# Shaping a nanobody against a Pseudomonas secretion protein

An arginine projects from a strand of the Type II secretion system F domain protein of Pseudomonas, and several side chains of a 115-residue nanobody gather around it. Every structure and binding outcome here comes from computer prediction, not from laboratory measurement.

Target sequence, possibly one domain of the protein: MSAEQTLQQYLISLKEGDVVYRESGANSVDRVRVSRTTRTQIILVTGGRYNRTTGASIGSTSGWERSVIMQPTPQIKAKWQRLYLAKWASKTLPGIFQSLTQEQQAELYRQIKAMEAKNKGVDDGQPVPGTDNESPIPCED

Starting nanobody: QVQLQESGGGLVQPGGSLRLSCAASGSVSSILYMGWYRQPPGKQREWVATINNSDRPDYADSVKGRFAISRDNAKNTVYLQMNDLKPEDTAVYYCNAEFIDEDSWGQGTQVTVSS

Backbone model:
Amino acid sequence: MSAEQTLQQYLISLKEGDVVYRESGANSVDRVRVSRTTRTQIILVTGGRYNRTTGASIGSTSGWERSVIMQPTPQIKAKWQRLYLAKWASKTLPGIFQSLTQEQQAELYRQIKAMEAKNKGVDDGQPVPGTDNESPIPCED
Amino acid sequence: QVQLQESGGGLVQPGGSLRLSCAASGSVSSILYMGWYRQPPGKQREWVATINNSDRPDYADSVKGRFAISRDNAKNTVYLQMNDLKPEDTAVYYCNAEFIDEDSWGQGTQVTVSS
Repeated sequence: MSAEQTLQQYLISLKEGDVVYRESGANSVDRVRVSRTTRTQIILVTGGRYNRTTGASIGSTSGWERSVIMQPTPQIKAKWQRLYLAKWASKTLPGIFQSLTQEQQAELYRQIKAMEAKNKGVDDGQPVPGTDNESPIPCED
Repeated sequence: QVQLQESGGGLVQPGGSLRLSCAASGSVSSILYMGWYRQPPGKQREWVATINNSDRPDYADSVKGRFAISRDNAKNTVYLQMNDLKPEDTAVYYCNAEFIDEDSWGQGTQVTVSS
């Protein structure tokens, strides 16, 4: 594996100031900064301590509060991005939309509808000849 | 699509002070964290300080108590007040902005601490 790190190599490489992905439960991933490391522990600026061999949290008071520092794979990064964007779309976007001008709202609506139409064509597995103002793009996620 | 412009570097004597500024322009509302890193001569870039969207600062141990990071949201500018400067603080200082999918970096500003 000439260009990739193992989990152990990744955890050993961490240093003060690095940002890690932390998974807590089934649908919680956050990014947290390393405050310091020792030979055996990673300490985050939020105060949590983690086993440097496994990435697992140390001293959890209950199982549902356990968390793990994850190797920053494309899958974990995409999961964090998805969760962050879903929360933003749910909690922040509605207010932004209401603050836009009518012209801006209409333009955003048209762009969203265009993307929605492309995803239907990609989801069918074939190009859609009738929606030809842009080439189909791969469905992300 | 954020442009970062650092300023405020220079030559200063040990014990002196400097204030670095980093003005952000473009899609500034998408920034998750802003911070400062530095690259001393012949060494790798190292983290100095970060400030998040709630204005909570975090610092590297080597600068705690001497450096202070702050943000002026009206100007989209982050500052690094550097006090009690030491020769080991000599480095190129880089402003950093973190986004959901990437980072942006400034071009850097030189800080030299020598008599």

Numbering runs sequentially along each chain, without an antibody scheme. The arginine is target R33, which meets binder Y37, W47, T50 and E98. Nearby lie target R31 and a helical patch of W80, Q81, Y84 and L85. Each round changes the parent, meaning the best binder design so far.

## Round 1

Binder L32 rests on target W80 and Y84, binder Y33 grazes target R31, and binder T50 lies against target R33, hydrogen bonding to it. Does the binder gain or lose affinity with L to N at position 32, Y to D at position 33 and T to D at position 50?

Prediction: It loses a great deal, and the parent stays. No reliable pose emerges. Replacing leucine with polar asparagine beside two aromatic rings may be costly, as may altering T50, but the effects cannot be separated.

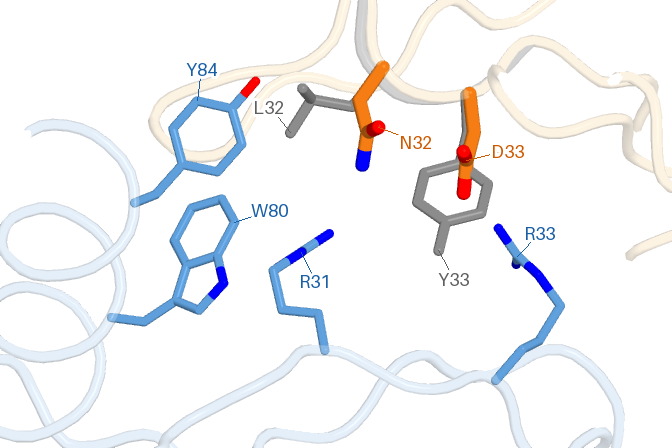
L to N at position 32 and Y to D at position 33, overlaid on the parent's pose, with old side chains gray, new ones orange and target R31, R33, W80 and Y84 blue. In every panel, a dashed line is a polar contact in that particular model; the description keeps to bonds found in a majority of the models.

## Round 2

Binder D58 contacts target V45. In CDR3, I100 nestles against all four residues of the helical patch and makes a backbone hydrogen bond to target Q81, which binder D101 only brushes. Could D to Y at position 58, I to F at position 100 and D to N at position 101 boost binding?

Prediction: No, binding likely stays level, so the parent is kept. Y58 still meets target V45, and F100 covers the same patch without the backbone bond, while N101 hydrogen bonds to target Q81. Gains and losses may cancel.

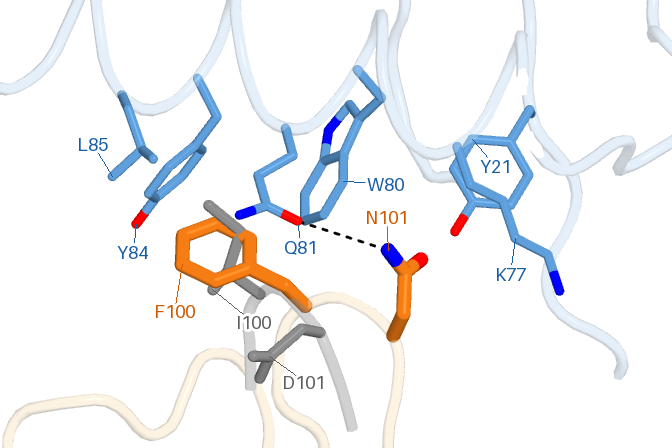
I to F at position 100 and D to N at position 101, with target W80, Q81, Y84 and L85.

## Round 3

Binder E98 forms salt bridges with target R31 and R33, and binder D101 skims target Q81. How should a variant with E to R at position 98 and D to E at position 101 rank against the parent?

Prediction: Far below it, and both changes are dropped. The binder cannot be placed with confidence. Charge reversal is the likelier cause, since it points an arginine at two target arginines, whereas position 101 stays acidic.

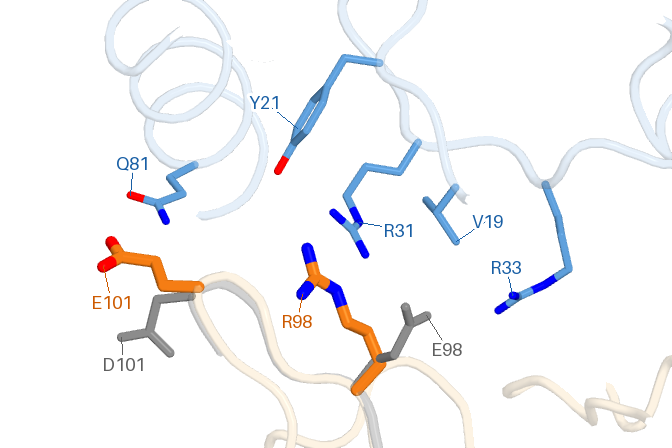
E to R at position 98 and D to E at position 101, overlaid on the parent's pose, with target R31, R33 and Q81.

## Round 4

Binder I100 sits on the target's helical patch, with binder D101 at its edge. Do I to Q at position 100 and D to S at position 101 make a better binder?

Prediction: No, a much poorer one, and the parent stands. There is no dependable pose to inspect, but glutamine's polar amide probably suits these aromatic and aliphatic side chains less than isoleucine does.

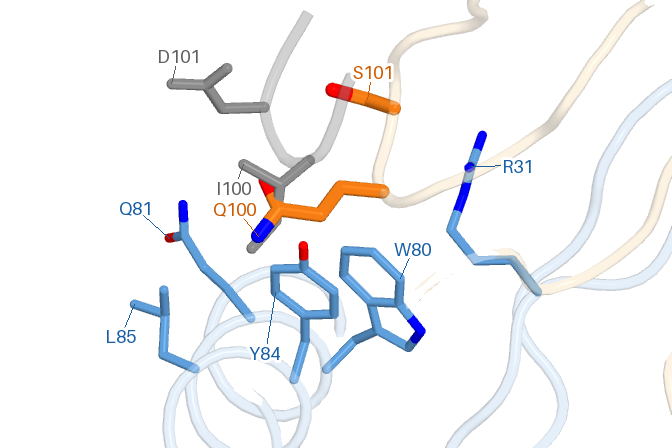
I to Q at position 100 and D to S at position 101, with target W80, Q81, Y84 and L85.

## Round 5

Binder I100 touches target W80, Q81, Y84 and L85, while binder D101 just reaches Q81. Does binding improve with I to W at position 100 and D to T at position 101?

Prediction: No, it declines, and neither change is kept. The pose shifts: W100 meets the same residues but lacks the backbone hydrogen bond, and T101 grazes target K77. Tryptophan is hydrophobic, yet may be too bulky to sit as isoleucine does.

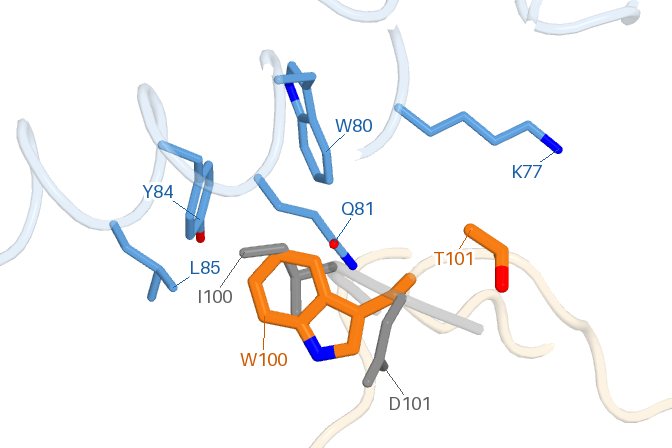
I to W at position 100 and D to T at position 101, with target K77, W80, Q81, Y84 and L85.

## Round 6

Binder L32 and I100 share target W80 and Y84, and binder D101 lightly touches target Q81. Are L to I at position 32, I to N at position 100 and D to F at position 101 favorable for binding?

Prediction: Strongly unfavorable together, so the parent remains. The complex has no trustworthy arrangement. As in round 4, a polar amide at position 100 is a plausible culprit, though the other changes may contribute.

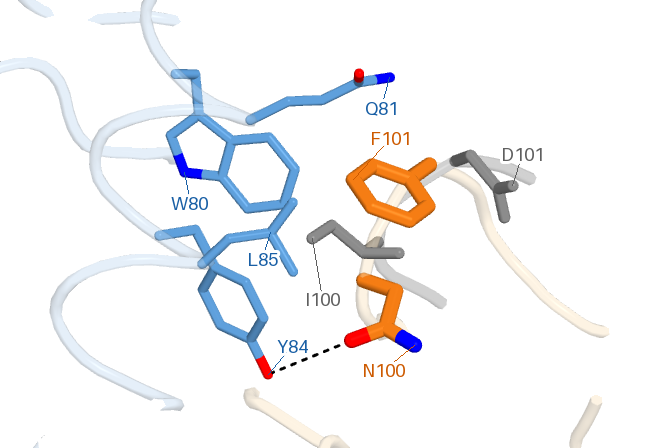
I to N at position 100 and D to F at position 101, with target W80, Q81, Y84 and L85.

## Round 7

Binder T50 hydrogen bonds to target R33, while binder R56 and D101 make glancing contact with target V45 and Q81, respectively. Is affinity gained or lost with T to F at position 50, R to Y at position 56 and D to L at position 101?

Prediction: Much is lost, and the changes are discarded. No convincing binding mode appears. Phenylalanine lacks threonine's hydroxyl and may crowd target R33, although this round does not isolate it.

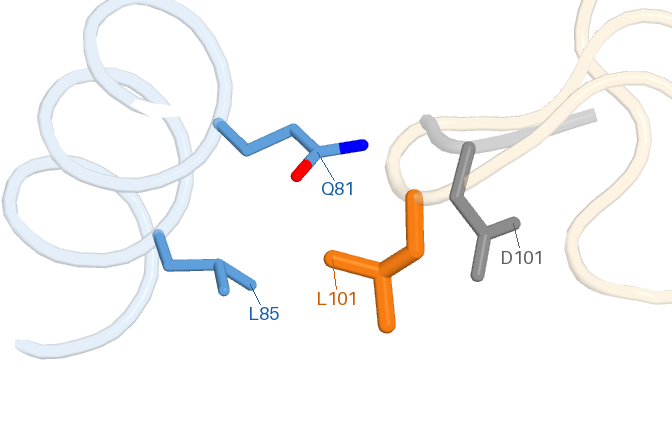
D to L at position 101, with target Q81 and L85.

## Round 8

Binder E98 pairs with target R31 and R33, and binder I100 covers the helical patch. Could E to Y at position 98 and I to T at position 100 strengthen binding?

Prediction: No, they likely weaken it sharply, and the parent carries on. The pose is uncertain. Tyrosine has no charge to offer the arginines, and threonine offers the helix less hydrophobic surface, so both parts of the site may suffer.

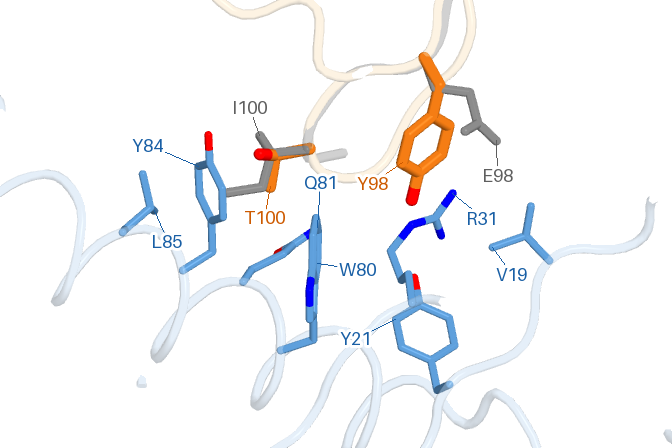
I to T at position 100 and E to Y at position 98, overlaid on the parent's pose, with target R31, W80, Q81, Y84 and L85.

## Round 9

Binder L32 and I100 lean on the target's helical patch, and binder D101 brushes target Q81. Where does a variant with L to W at position 32, I to F at position 100 and D to E at position 101 rank?

Prediction: Far below the parent, which is retained. The binder finds no reliable placement. Since F100 is tolerated in round 2, suspicion falls on W32, or on two large rings competing for one patch.

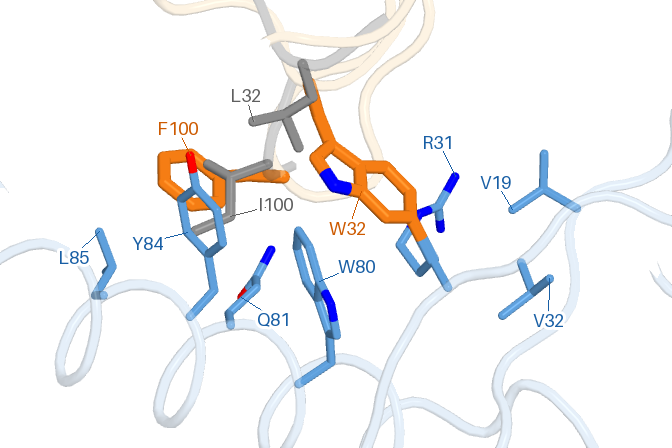
I to F at position 100 and L to W at position 32, with target R31, W80, Q81, Y84 and L85.

## Round 10

Binder Y33 grazes target R31, binder D58 rests on target V45, and binder E102 has no lasting target contact. Do Y to D at position 33, D to Y at position 58 and E to Y at position 102 give a better binder?

Prediction: Yes, and this variant becomes the parent. The pose shifts, and binder D33 forms a salt bridge with target R33. Y58 stays on target V45, while Y102 remains unengaged. A second acid beside the arginines is the most visible explanation, though it is not isolated. D33 also appears in round 1, where its companions may mask a benefit.

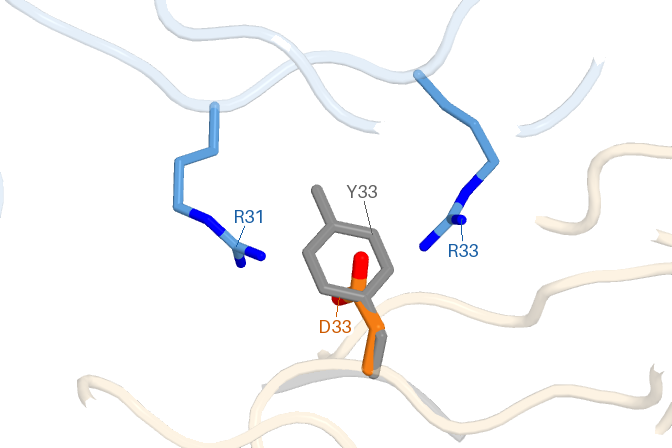
Y to D at position 33, with target R31 and R33.

## Round 11

Binder D33 now pairs with target R33, binder Y58 lies on target V45, and binder F99 makes no persistent target contact. Is binding improved by D to Y at position 33, Y to D at position 58 and F to L at position 99?

Prediction: No, it declines, and the parent holds. Y33 has no stable target partner, D58 still meets target V45, and L99 adds no contact. Losing the salt bridge probably matters, which supports the reading of round 10.

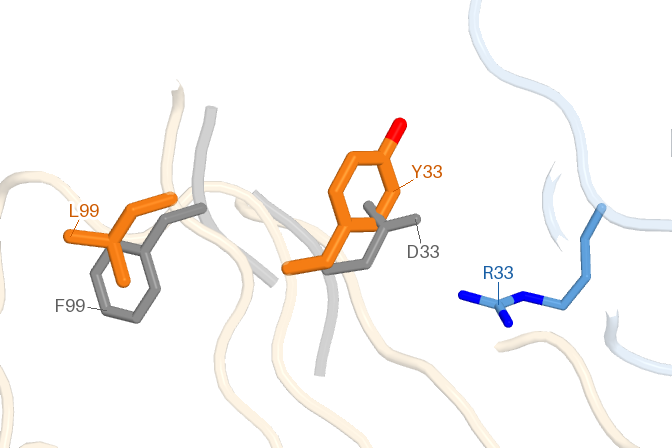
D to Y at position 33 and F to L at position 99, with target R33.

## Round 12

In this parent, binder L32 only skims target R31, W80 and Y84. Binder Y58 contacts target V45, and binder D101 grazes target Q81. Are L to W at position 32, Y to L at position 58 and D to T at position 101 favorable or unfavorable?

Prediction: Highly unfavorable, and none is adopted. L58 and T101 preserve the earlier contacts, but W32 makes no consistent one, and binder D33 loses its salt bridge. The large ring may displace CDR1, pulling the neighboring acid from target R33.

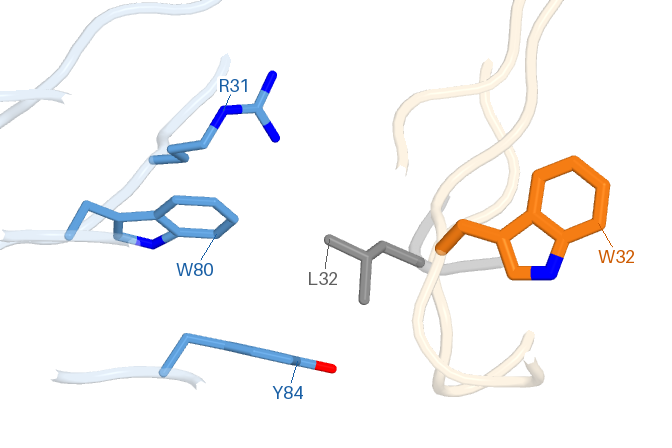
L to W at position 32, with target R31, W80 and Y84.

## Round 13

Binder T50 hydrogen bonds to target R33, binder E98 bridges both target arginines, and binder I100 occupies the helical patch. Does affinity rise or fall with T to V at position 50, E to R at position 98 and I to L at position 100?

Prediction: It falls steeply, leaving the parent in place. No credible pose results. Valine and leucine roughly preserve size, so the charge reversal shared with round 3 is the leading suspect.

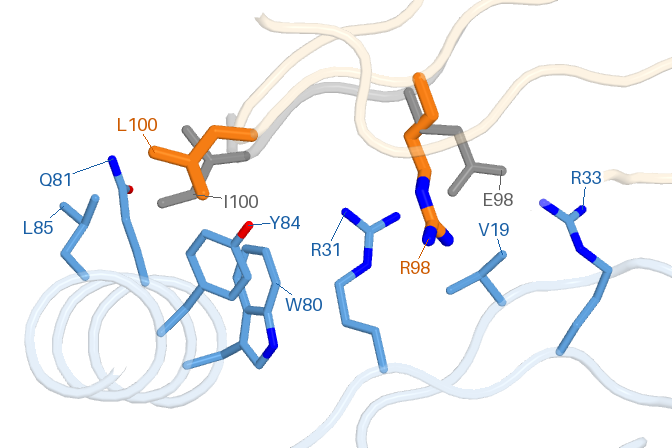
I to L at position 100 and E to R at position 98, with target R31, R33, W80 and Y84.

## Round 14

Binder S54 and R56, both in CDR2, have no sustained contact with the target in this parent. Could S to D at position 54 and R to Q at position 56 boost binding?

Prediction: Yes, they likely do, and both pass into the new parent. Neither new residue engages the target, so contacts do not explain the gain. A more negative binder might better suit this arginine-bearing surface.

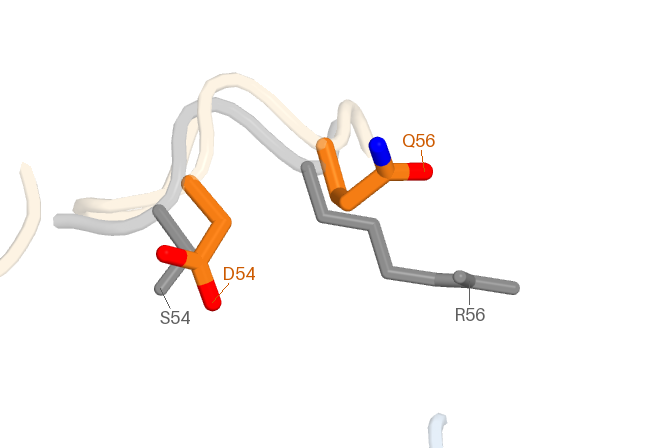
S to D at position 54 and R to Q at position 56, with no target residue close enough to draw.

## Round 15

Binder M34 in CDR1, like N52 and N53 in CDR2, lacks a regular target partner. How does a variant with M to I at position 34, N to S at position 52 and N to K at position 53 rank?

Prediction: Above the parent, which it replaces. The new residues make no lasting target contact either. Binder T50 loses its hydrogen bond to target R33, and binder I100 stops packing against target Q81 but keeps its backbone bond there. The contacts leave this gain unexplained.

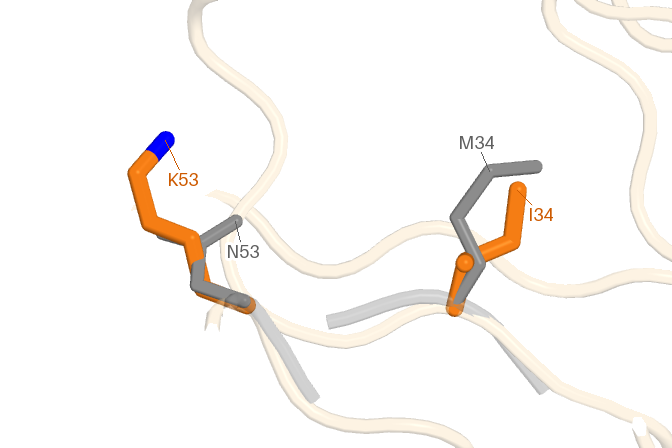
N to K at position 53 and M to I at position 34, with no target residue near enough to show.

## Round 16

Binder L32 again rests on target W80 and Y84, binder Y58 meets target V45, and binder F99 has no stable target contact. Do L to W at position 32, Y to S at position 58 and F to L at position 99 make a better binder?

Prediction: No, a far poorer one, and the parent stays. W32 and S58 reach the same target residues as before and L99 remains unengaged, but binder I100 loses its backbone hydrogen bond to target Q81. Bulk at position 32 may disturb nearby contacts, consistent with rounds 9 and 12.

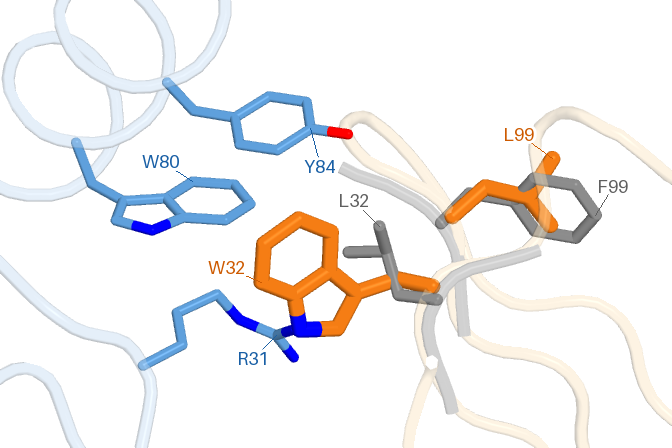
L to W at position 32 and F to L at position 99, with target R31, W80 and Y84.

## What does this target want from a binder?

The best design comes from round 15 and carries the changes of rounds 10, 14 and 15. Its predicted binding is far better than the starting design's, with moderate confidence in the modeled interface.

Final nanobody: QVQLQESGGGLVQPGGSLRLSCAASGSVSSILDIGWYRQPPGKQREWVATISKDDQPYYADSVKGRFAISRDNAKNTVYLQMNDLKPEDTAVYYCNAEFIDYDSWGQGTQVTVSS

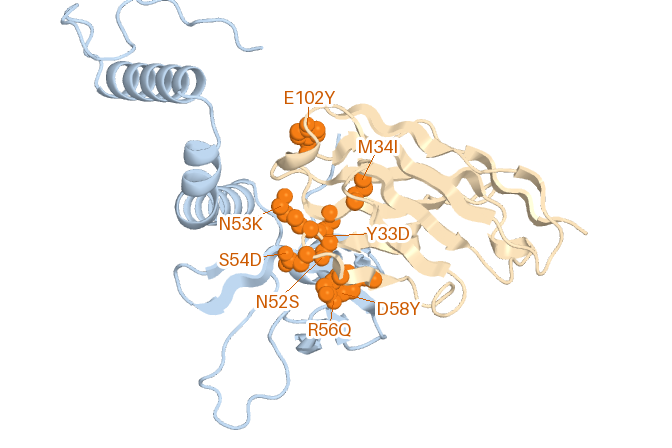
The whole final complex, with the target pale blue, the binder pale orange and side chains that differ from the start as orange spheres.

The predictions favor acids facing the target's arginines: binder E98 pairs with target R31 and R33, and binder D33 adds another bridge to target R33. Small T50 sits against that arginine, along with the binder's unvaried framework residues Y37 and W47.

On the target's helical patch, they favor medium-sized hydrophobic side chains, binder L32 and I100, with phenylalanine tolerated at position 100 in one combination. Binder position 58 reaches target V45 with every residue tried, so its preference is unclear. The changes from rounds 14 and 15 help as groups, without steady contacts of their own.

The predictions argue against arginine or tyrosine at binder position 98, polar side chains or tryptophan at 32 and 100, and replacing threonine at 50. Each warning is an inference, since these changes always come with others.